Biochemist: How does an antibody grip a surface where acidic loops run beside hydrophobic side chains? It must pair charges and bury grease, all within a small footprint. That is the problem with this ester cyclase from Geodermatophilaceae.

Target: MTPEENVAAVRRLVDTCVNAHRADLLDDHVNADVRVHAATPGDSPETVGIEELRAAFRGLRTVLGDLHVTVDDVVAAGDRVVVRWTATGVHTGELAGVPATGRPVRWGGTDVYRLDDGRIAEWWRNDDQAGLLAQLTAVAPA

Starting Fv: VH: QVQLVESGPGRVKPSQTLSLTCTVSGDSLDLLKYKWNWIRQPAGKELEWIGRILNLFMIGYNPSLKSRVTISVDRSKNEFSLTLNSVTAADTAVYFCGREEGRGRISYWGQGTLVTVSS VL: AIQMTQSPSTLSASVGDRVTITCRASQDISSYLAWYQQKPGKAPKLLIYDASTLQSGVPTRFSGSGSGTEFTLTISSLQPDDFASYYCQQSYSHRTFGRGTKVEIK

Here is the predicted structure of the unmutated complex.
């Protein structure tokens, strides 16, 4: 697969499984034995699989209404794709113990994907969850 | 200081669902700073890791158990919970909850609660 | 899953003895290894993390060493409070515990 084909595969994942709320279709986009690296940098490593990923996407939709991920930048070389993205949504459900506020939220991240024959085999997730939590718990600026 | 206390039924019948709650006191259930674990130990046997809350969105599970296990959080009560479906006698164990500090270390453990699976 | 092979399974020792417990990983786990002490009816207590870093409040007679696949817990001079079971735990991929080493009075 060319880098351009790998970029298209990652864009289809974002469009389908995230933006169209079709986490049930993850099997079409990732390997059955996909390894998703969920660890915070500097902590011990943690690898989870497709069902943990599916549960995360489904759960996110139950707490953030109008969830949308914009792909801000894409770089590809060899079997790797790097995506810088921004997510927006509305805080409509209890998240991290914070009851729904009805307020808009916006956070972002950078993900690295390793592709294998058009499917994601490995996935490094790096998103600003601390910034998201701060928005959920923030007192309005003076 | 932080304390963790497991609670739930001491006996569960085979094929039913085991449910346990870990109550955290002395500190908040911070999902970003710490990882929150469930571990069990059958009598006279080694410890078995069940799973842990990784961050706001993700939970990791022991592959041998993941088809039957769910871990959930209620931050308003400062609690996290374990559900294990379709239990058998092999699920009889002392169940511990734990707070994982950085570098994979579990520094704080609950005292444990025995769950017996029997008719 | 990463398997942890711990030896010996049982160790008889006297107060004052130097005790050495070994843990081997089925693959390279770098330094992602912790050691726990457990007494009957009690929760495990963290002794060592990151293979060799002593947890706060743990006596200096405990030390850990190793990296990659082979790790050692050493008690330099065994005390009465140290008769217990000891477990290693890897945290490189999921969490796996060794089967334990019971340290008994000789």
């Amino acid at each position: 697969m060319t880098p351009e084909e790998n970029v298209a595969a990652v864009r289809r994942l974002v469009d389908t499984c995230v933006n169209a709320h079709r986490a049930d279709l993850l099997d079409d986009h990732v390997n059955a034995d996909v390894r998703v690296h969920a660890a915070t940098p500097g902590d011990s490593p943690e690898t989870v699989g497709i069902e943990e990923l599916r549960a995360a996407f489904r759960g996110l939709r139950t707490v953030l209404g109008d969830l949308h991920v914009t792909v801000d930048d894409v770089v590809a070389a060899g079997d790797r794709v790097v995506v810088r993205w921004t997510a927006t949504g509305v805080h409509t459900g209890e998240l991290a113990g914070v009851p729904a506020t009805g307020r808009p939220v916006r956070w972002g991240g950078t993900d690295v994907y390793r592709l294998d024959d058009g499917r994601i085999a490995e996935w490094w997730r790096n998103d600003d969850q601390a910034g998201l939590l701060a928005q959920l718990t923030a007192v309005a600026p003076a | 200081q932080v304390q963790l206390v497991e609670s739930g039924p001491g006996r569960v019948k085979p094929s039913q669902t085991l449910s346990l709650t870990c109550t955290v006191s002395g500190d908040s259930l911070d999902l970003l700073k710490y990882k929150w674990n469930w571990i069990r130990q059958p009598a006279g046997k080694e410890l078995e890791w069940i799973g842990r809350i990784l961050n706001l969105f993700m939970i990791g599970y022991n592959p041998s158990l993941k088809s039957r296990v769910t871990i959930s959080v209620d931050r308003s009560k400062n609690e996290f919970s374990l559900t294990l479906n379709s239990v058998t006698a092999a699920d009889t164990a002392v169940y511990f909850c734990g707070r994982e500090e950085g570098r994979g270390r579990i520094s704080y453990w609950g005292q444990g609660t025995l769950v017996t699976v029997s008719s | 899953a990463i398997q942890m092979t711990q030896s010996p399974s049982t160790l008889s020792a006297s107060v004052g003895d130097r005790v050495t417990i070994t843990c081997r990983a089925s693959q390279d786990i770098s330094s992602y290894l912790a050691w726990y002490q457990q007494k009957p009816g009690k929760a495990p207590k963290l002794l060592i993390y990151d293979a060799s870093t002593l947890q706060s409040g743990v006596p200096t007679r405990f030390s850990g060493s190793g990296s990659g696949t082979e790790f050692t817990l050493t008690i330099s001079s065994l005390q009465p409070d140290d008769f217990a079971s000891y477990y290693c735990q890897q945290s490189y991929s999921h969490r796996t515990f060794g089967r334990g080493t019971k340290v008994e009075i000789k």

Structural biologist: All structures and binding effects here are computed, not measured. Numbering runs sequentially along each chain, and residues without a chain label are the target's. Initially, heavy-chain F57 nestles among L60, L95, W107 and L132, while basic antibody side chains meet D43 and E46.

Biochemist: What do heavy-chain N55D and Y61K do?

Structural biologist: They are predicted to strengthen binding, and this variant becomes the current lead. The asparagine only rested against Q129; aspartate also hydrogen-bonds to it and forms a salt bridge with R125. Lysine pairs with E52, which tyrosine merely grazed. Both supply complementary charge, so either could be responsible.

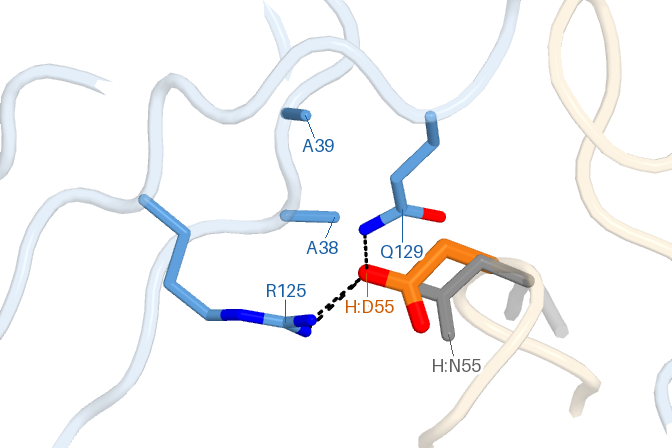
Heavy-chain N55D near R125 and Q129, with the old side chain gray, the new orange and target residues blue. Only one of the repeated predictions is pictured each time, with dashes for its possible hydrogen bonds; a bond that most other predictions lack is treated as absent in the text.

Biochemist: What about heavy-chain L31W and M58Q with light-chain Y32S?

Structural biologist: That is expected to hurt badly. Tryptophan lies against A96 as leucine did, but glutamine gives up methionine's packing on V36 and R125, and serine loses the ring's contact with S44 and P45. Uncovering two patches probably explains it.

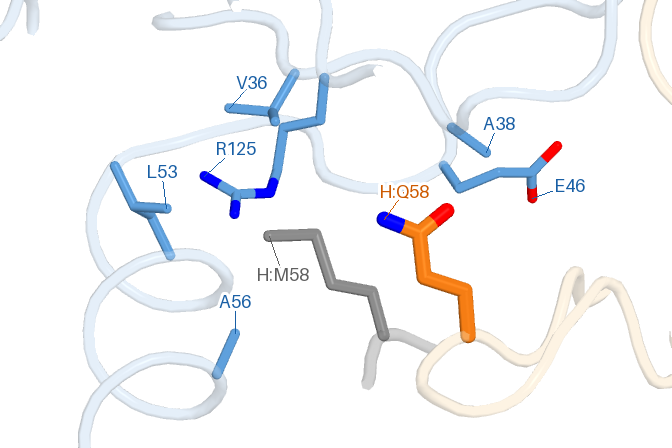
Heavy-chain M58Q near V36, A38 and R125.

Biochemist: And heavy-chain M58P with light-chain S93V and R95K?

Structural biologist: Binding is predicted to weaken. Proline loses methionine's contacts, and valine trades a hydrogen bond to T47 for packing on V48. Lysine, though still positive, keeps neither of arginine's links to S44 and E46, perhaps because it lacks the broad guanidinium group.

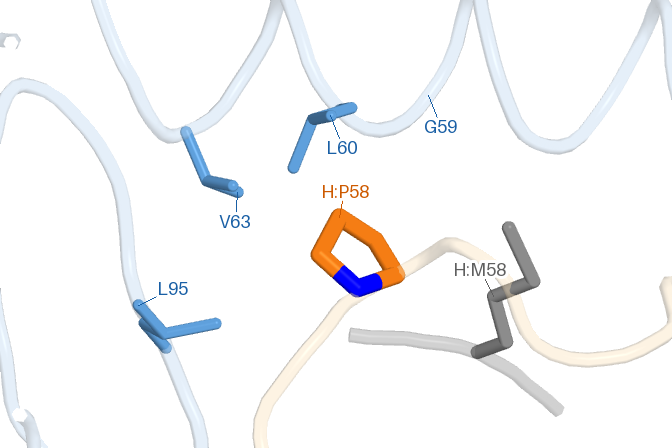
Heavy-chain M58P near L60 and L95, with the old binder overlaid on the new pose.

Biochemist: Take heavy-chain D55E and G60L with light-chain S91A.

Structural biologist: Little change is expected, so the current lead stays. Glutamate retains R125 and reaches the backbone of A39 and T40, leucine meets E52, and alanine preserves serine's backbone bond to S44. Lost packing by heavy-chain M58 and K61 may offset the gains.

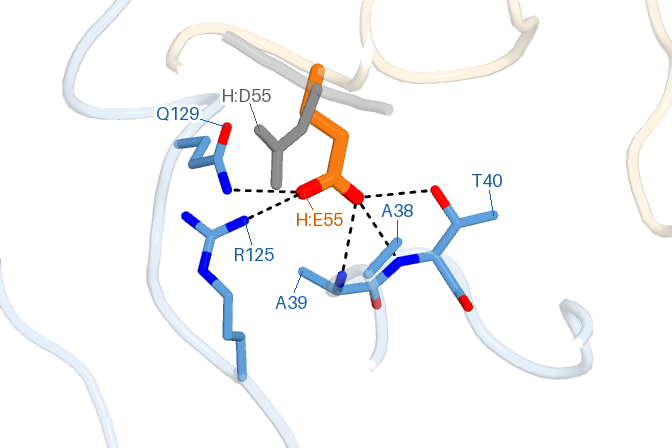
Heavy-chain D55E near A39, T40, R125 and Q129.

Biochemist: How do heavy-chain L32R and F57W fare?

Structural biologist: Predicted binding stays about level, and neither is kept. Tryptophan occupies phenylalanine's hydrophobic pocket and adds a hydrogen bond to D127, while arginine surrenders leucine's packing on Q129 and A130. The effects may cancel.

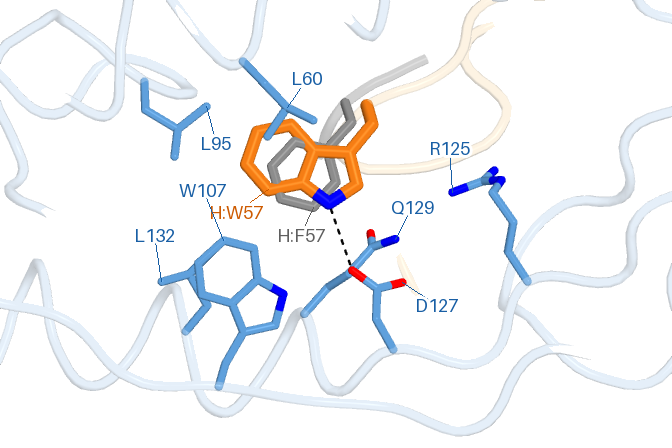
Heavy-chain F57W among L60, L95, W107, D127 and L132.

Biochemist: Suppose heavy-chain K35E accompanies D55E.

Structural biologist: The pair is expected to hurt. Heavy-chain E55 again holds R125, but heavy-chain E35 loses lysine's hydrogen bond to T40. Since D55E appeared in a neutral variant, suspicion falls on placing negative charge near the acidic D43 loop.

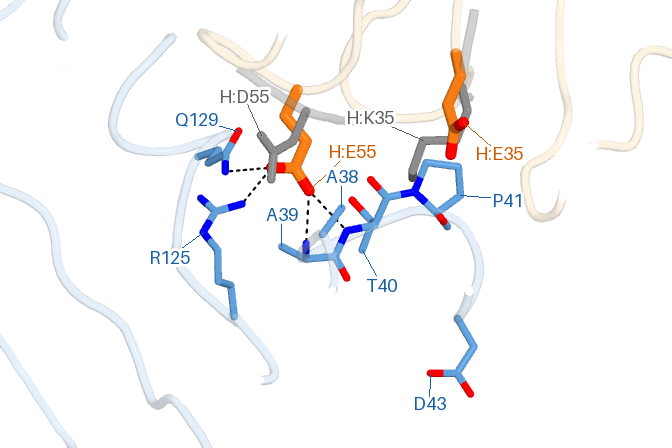
Heavy-chain D55E and K35E near T40, D43 and R125.

Biochemist: What comes of heavy-chain I59S, K61Y and R103Y?

Structural biologist: They are predicted to make little difference, leaving the current lead in place. Serine, like isoleucine, only brushes the target. Heavy-chain Y103 bonds through its backbone to D43, which arginine hardly touched. The K61Y reversion removes the E52 salt bridge, suggesting that it is dispensable or compensated for.

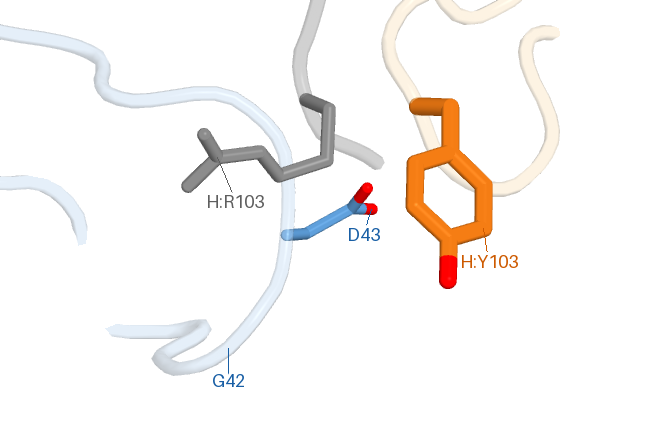
Heavy-chain R103Y beside G42 and D43.

Biochemist: And heavy-chain M58L with light-chain S93G?

Structural biologist: These are expected to help, and both enter the current lead. Leucine keeps methionine's contact with R125 and exchanges V36 for V48. Glycine loses the T47 hydrogen bond, but neighboring light-chain Y92 gains a backbone bond with E46 and light-chain H94 settles against that residue. Glycine's flexibility may permit this fit.

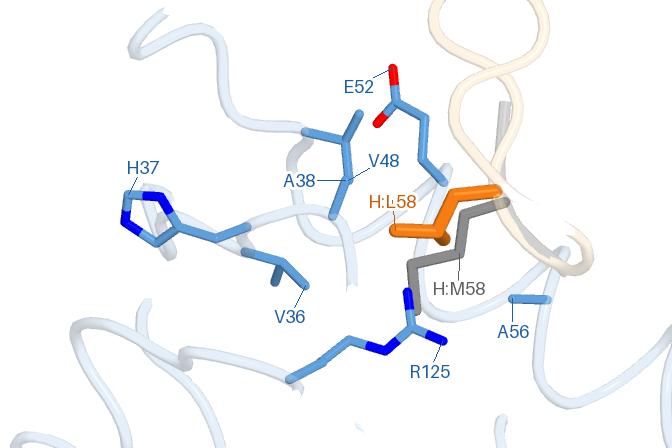
Heavy-chain M58L near V36, V48 and R125.

Biochemist: What happens with heavy-chain L54S and E100K?

Structural biologist: The prediction is weaker binding. Serine replaces packing on A38 with hydrogen bonds to T40 and E46. Lysine removes a like charge near D43 and bonds to S44. Those apparent gains don't explain the outcome, though heavy-chain K35 loses its bond to T40 and heavy-chain R52 its bridge to D43.

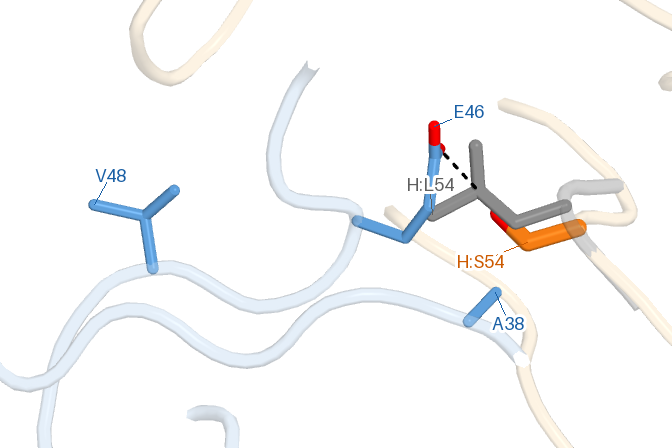
Heavy-chain L54S near A38, E46 and V48.

Biochemist: Consider heavy-chain L58F with light-chain R95H.

Structural biologist: This variant is predicted to weaken binding. Phenylalanine keeps R125 but shifts from V48 to L53 and A56. Histidine, shorter than arginine and mostly uncharged, loses both S44 and E46, which seems the likelier cost.

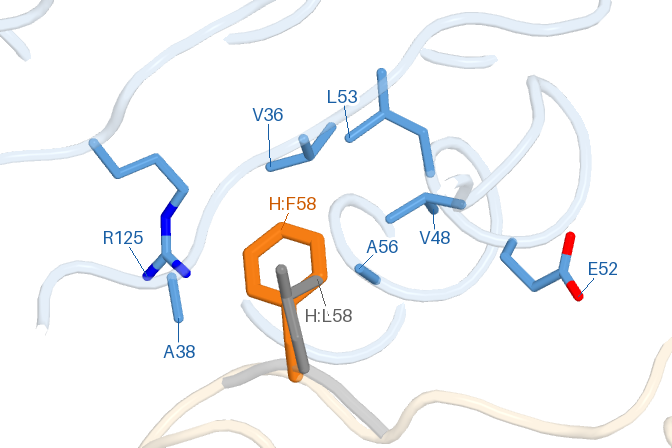
Heavy-chain L58F near V48, L53, A56 and R125.

Biochemist: What of heavy-chain G60S and G102L with light-chain Y32W?

Structural biologist: Together they are expected to help, and all three join the current lead. Serine's hydroxyl can bond to E46, which glycine only skimmed. Tryptophan's larger ring extends tyrosine's coverage of S44 and P45 to D43. Leucine makes no lasting contact, so its contribution is unclear.

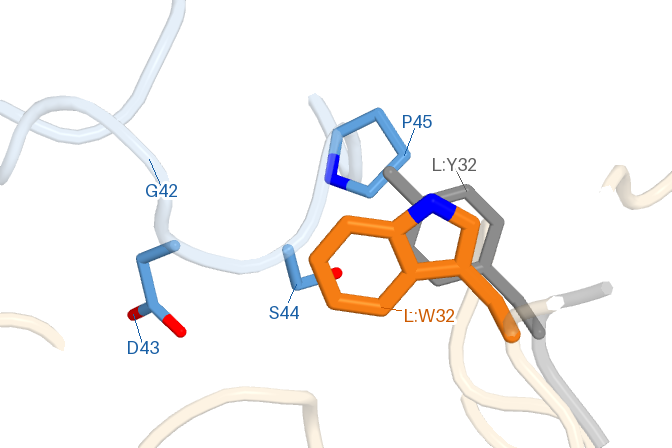
Light-chain Y32W against D43, S44 and P45.

Biochemist: How about heavy-chain L31V with light-chain G93S?

Structural biologist: Those are expected to hurt. The shorter valine no longer reaches A96. Serine finds no stable partner, and light-chain Y92 and H94 lose their hydrogen bonds to E46, consistent with glycine letting that loop fit.

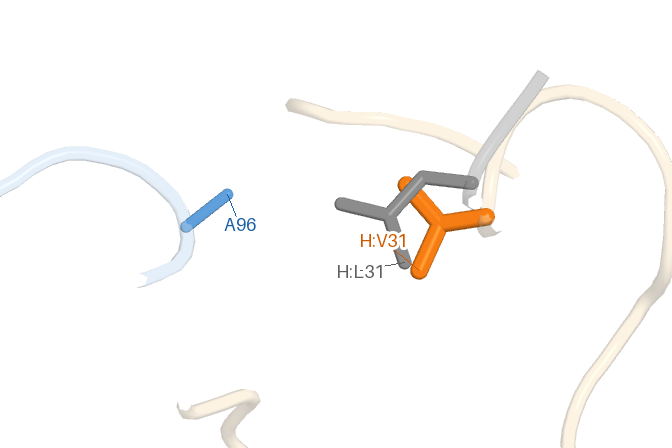
Heavy-chain L31V beside A96.

Biochemist: And heavy-chain L56V with light-chain G93L and R95W?

Structural biologist: Binding is predicted to weaken sharply. Valine keeps Q129 and L133 but loses A96. Leucine only grazes E46 and T47, while tryptophan forfeits arginine's salt bridge and hydrogen bond. Light-chain H94 also loses its bond to E46, so a disrupted polar network is a plausible cause.

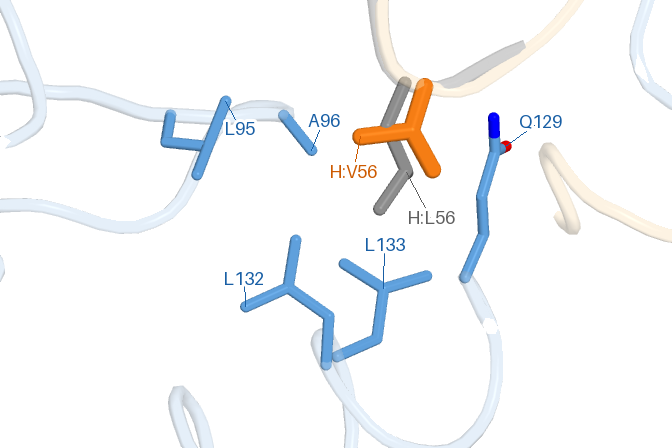
Heavy-chain L56V near A96, Q129 and L133.

Biochemist: What do heavy-chain F57L and S60G with light-chain W32Y give?

Structural biologist: They too are expected to hurt. Leucine retains only L60 from phenylalanine's pocket, apparently underfilling it. The two reversions remove serine's bond to E46 and tryptophan's packing on D43, so the blame cannot be divided.

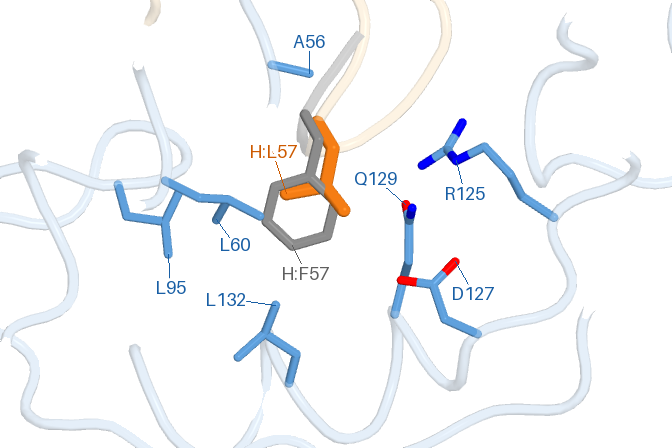
Heavy-chain F57L near L60, L95, Q129 and L132.

Biochemist: Which design comes out best overall?

Structural biologist: The current lead, carrying heavy-chain N55D, M58L, G60S, Y61K and G102L with light-chain Y32W and S93G. It is predicted to bind far more strongly than the starting Fv, with a confidently modelled interface.

Final Fv: VH: QVQLVESGPGRVKPSQTLSLTCTVSGDSLDLLKYKWNWIRQPAGKELEWIGRILDLFLISKNPSLKSRVTISVDRSKNEFSLTLNSVTAADTAVYFCGREELRGRISYWGQGTLVTVSS VL: AIQMTQSPSTLSASVGDRVTITCRASQDISSWLAWYQQKPGKAPKLLIYDASTLQSGVPTRFSGSGSGTEFTLTISSLQPDDFASYYCQQSYGHRTFGRGTKVEIK

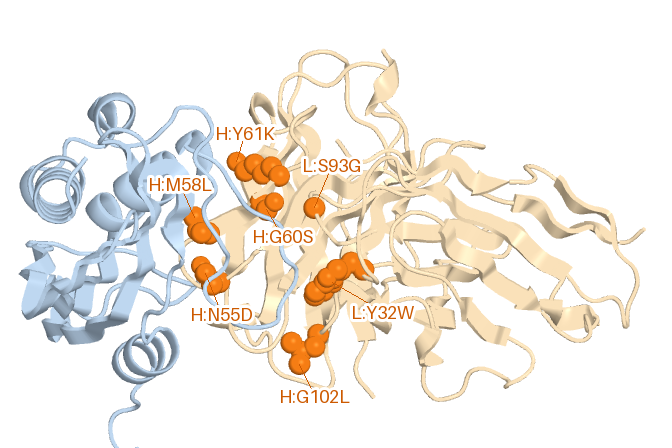
The final complex, with the target pale blue, the binder pale orange and mutated side chains as orange spheres.

Biochemist: So what does this target want from a binder?

Structural biologist: Mutations came in groups, so individual preferences are inferences. On the hydrophobic side, the predictions favor an aromatic at heavy-chain 57, leucines at heavy-chain 31 and 56 to reach A96, and leucine at heavy-chain 58 against V48. An acid at heavy-chain 55 complements R125.

Along the acidic loop, they favor heavy-chain K35 and R52 and light-chain R95 for charge pairing, heavy-chain S60 for hydrogen bonding, tryptophan at light-chain 32 for cover, and glycine at light-chain 93 for flexibility. They argue against replacing light-chain R95, putting an acid at heavy-chain 35, or shrinking the side chains that reach A96, P45 and the hydrophobic pocket.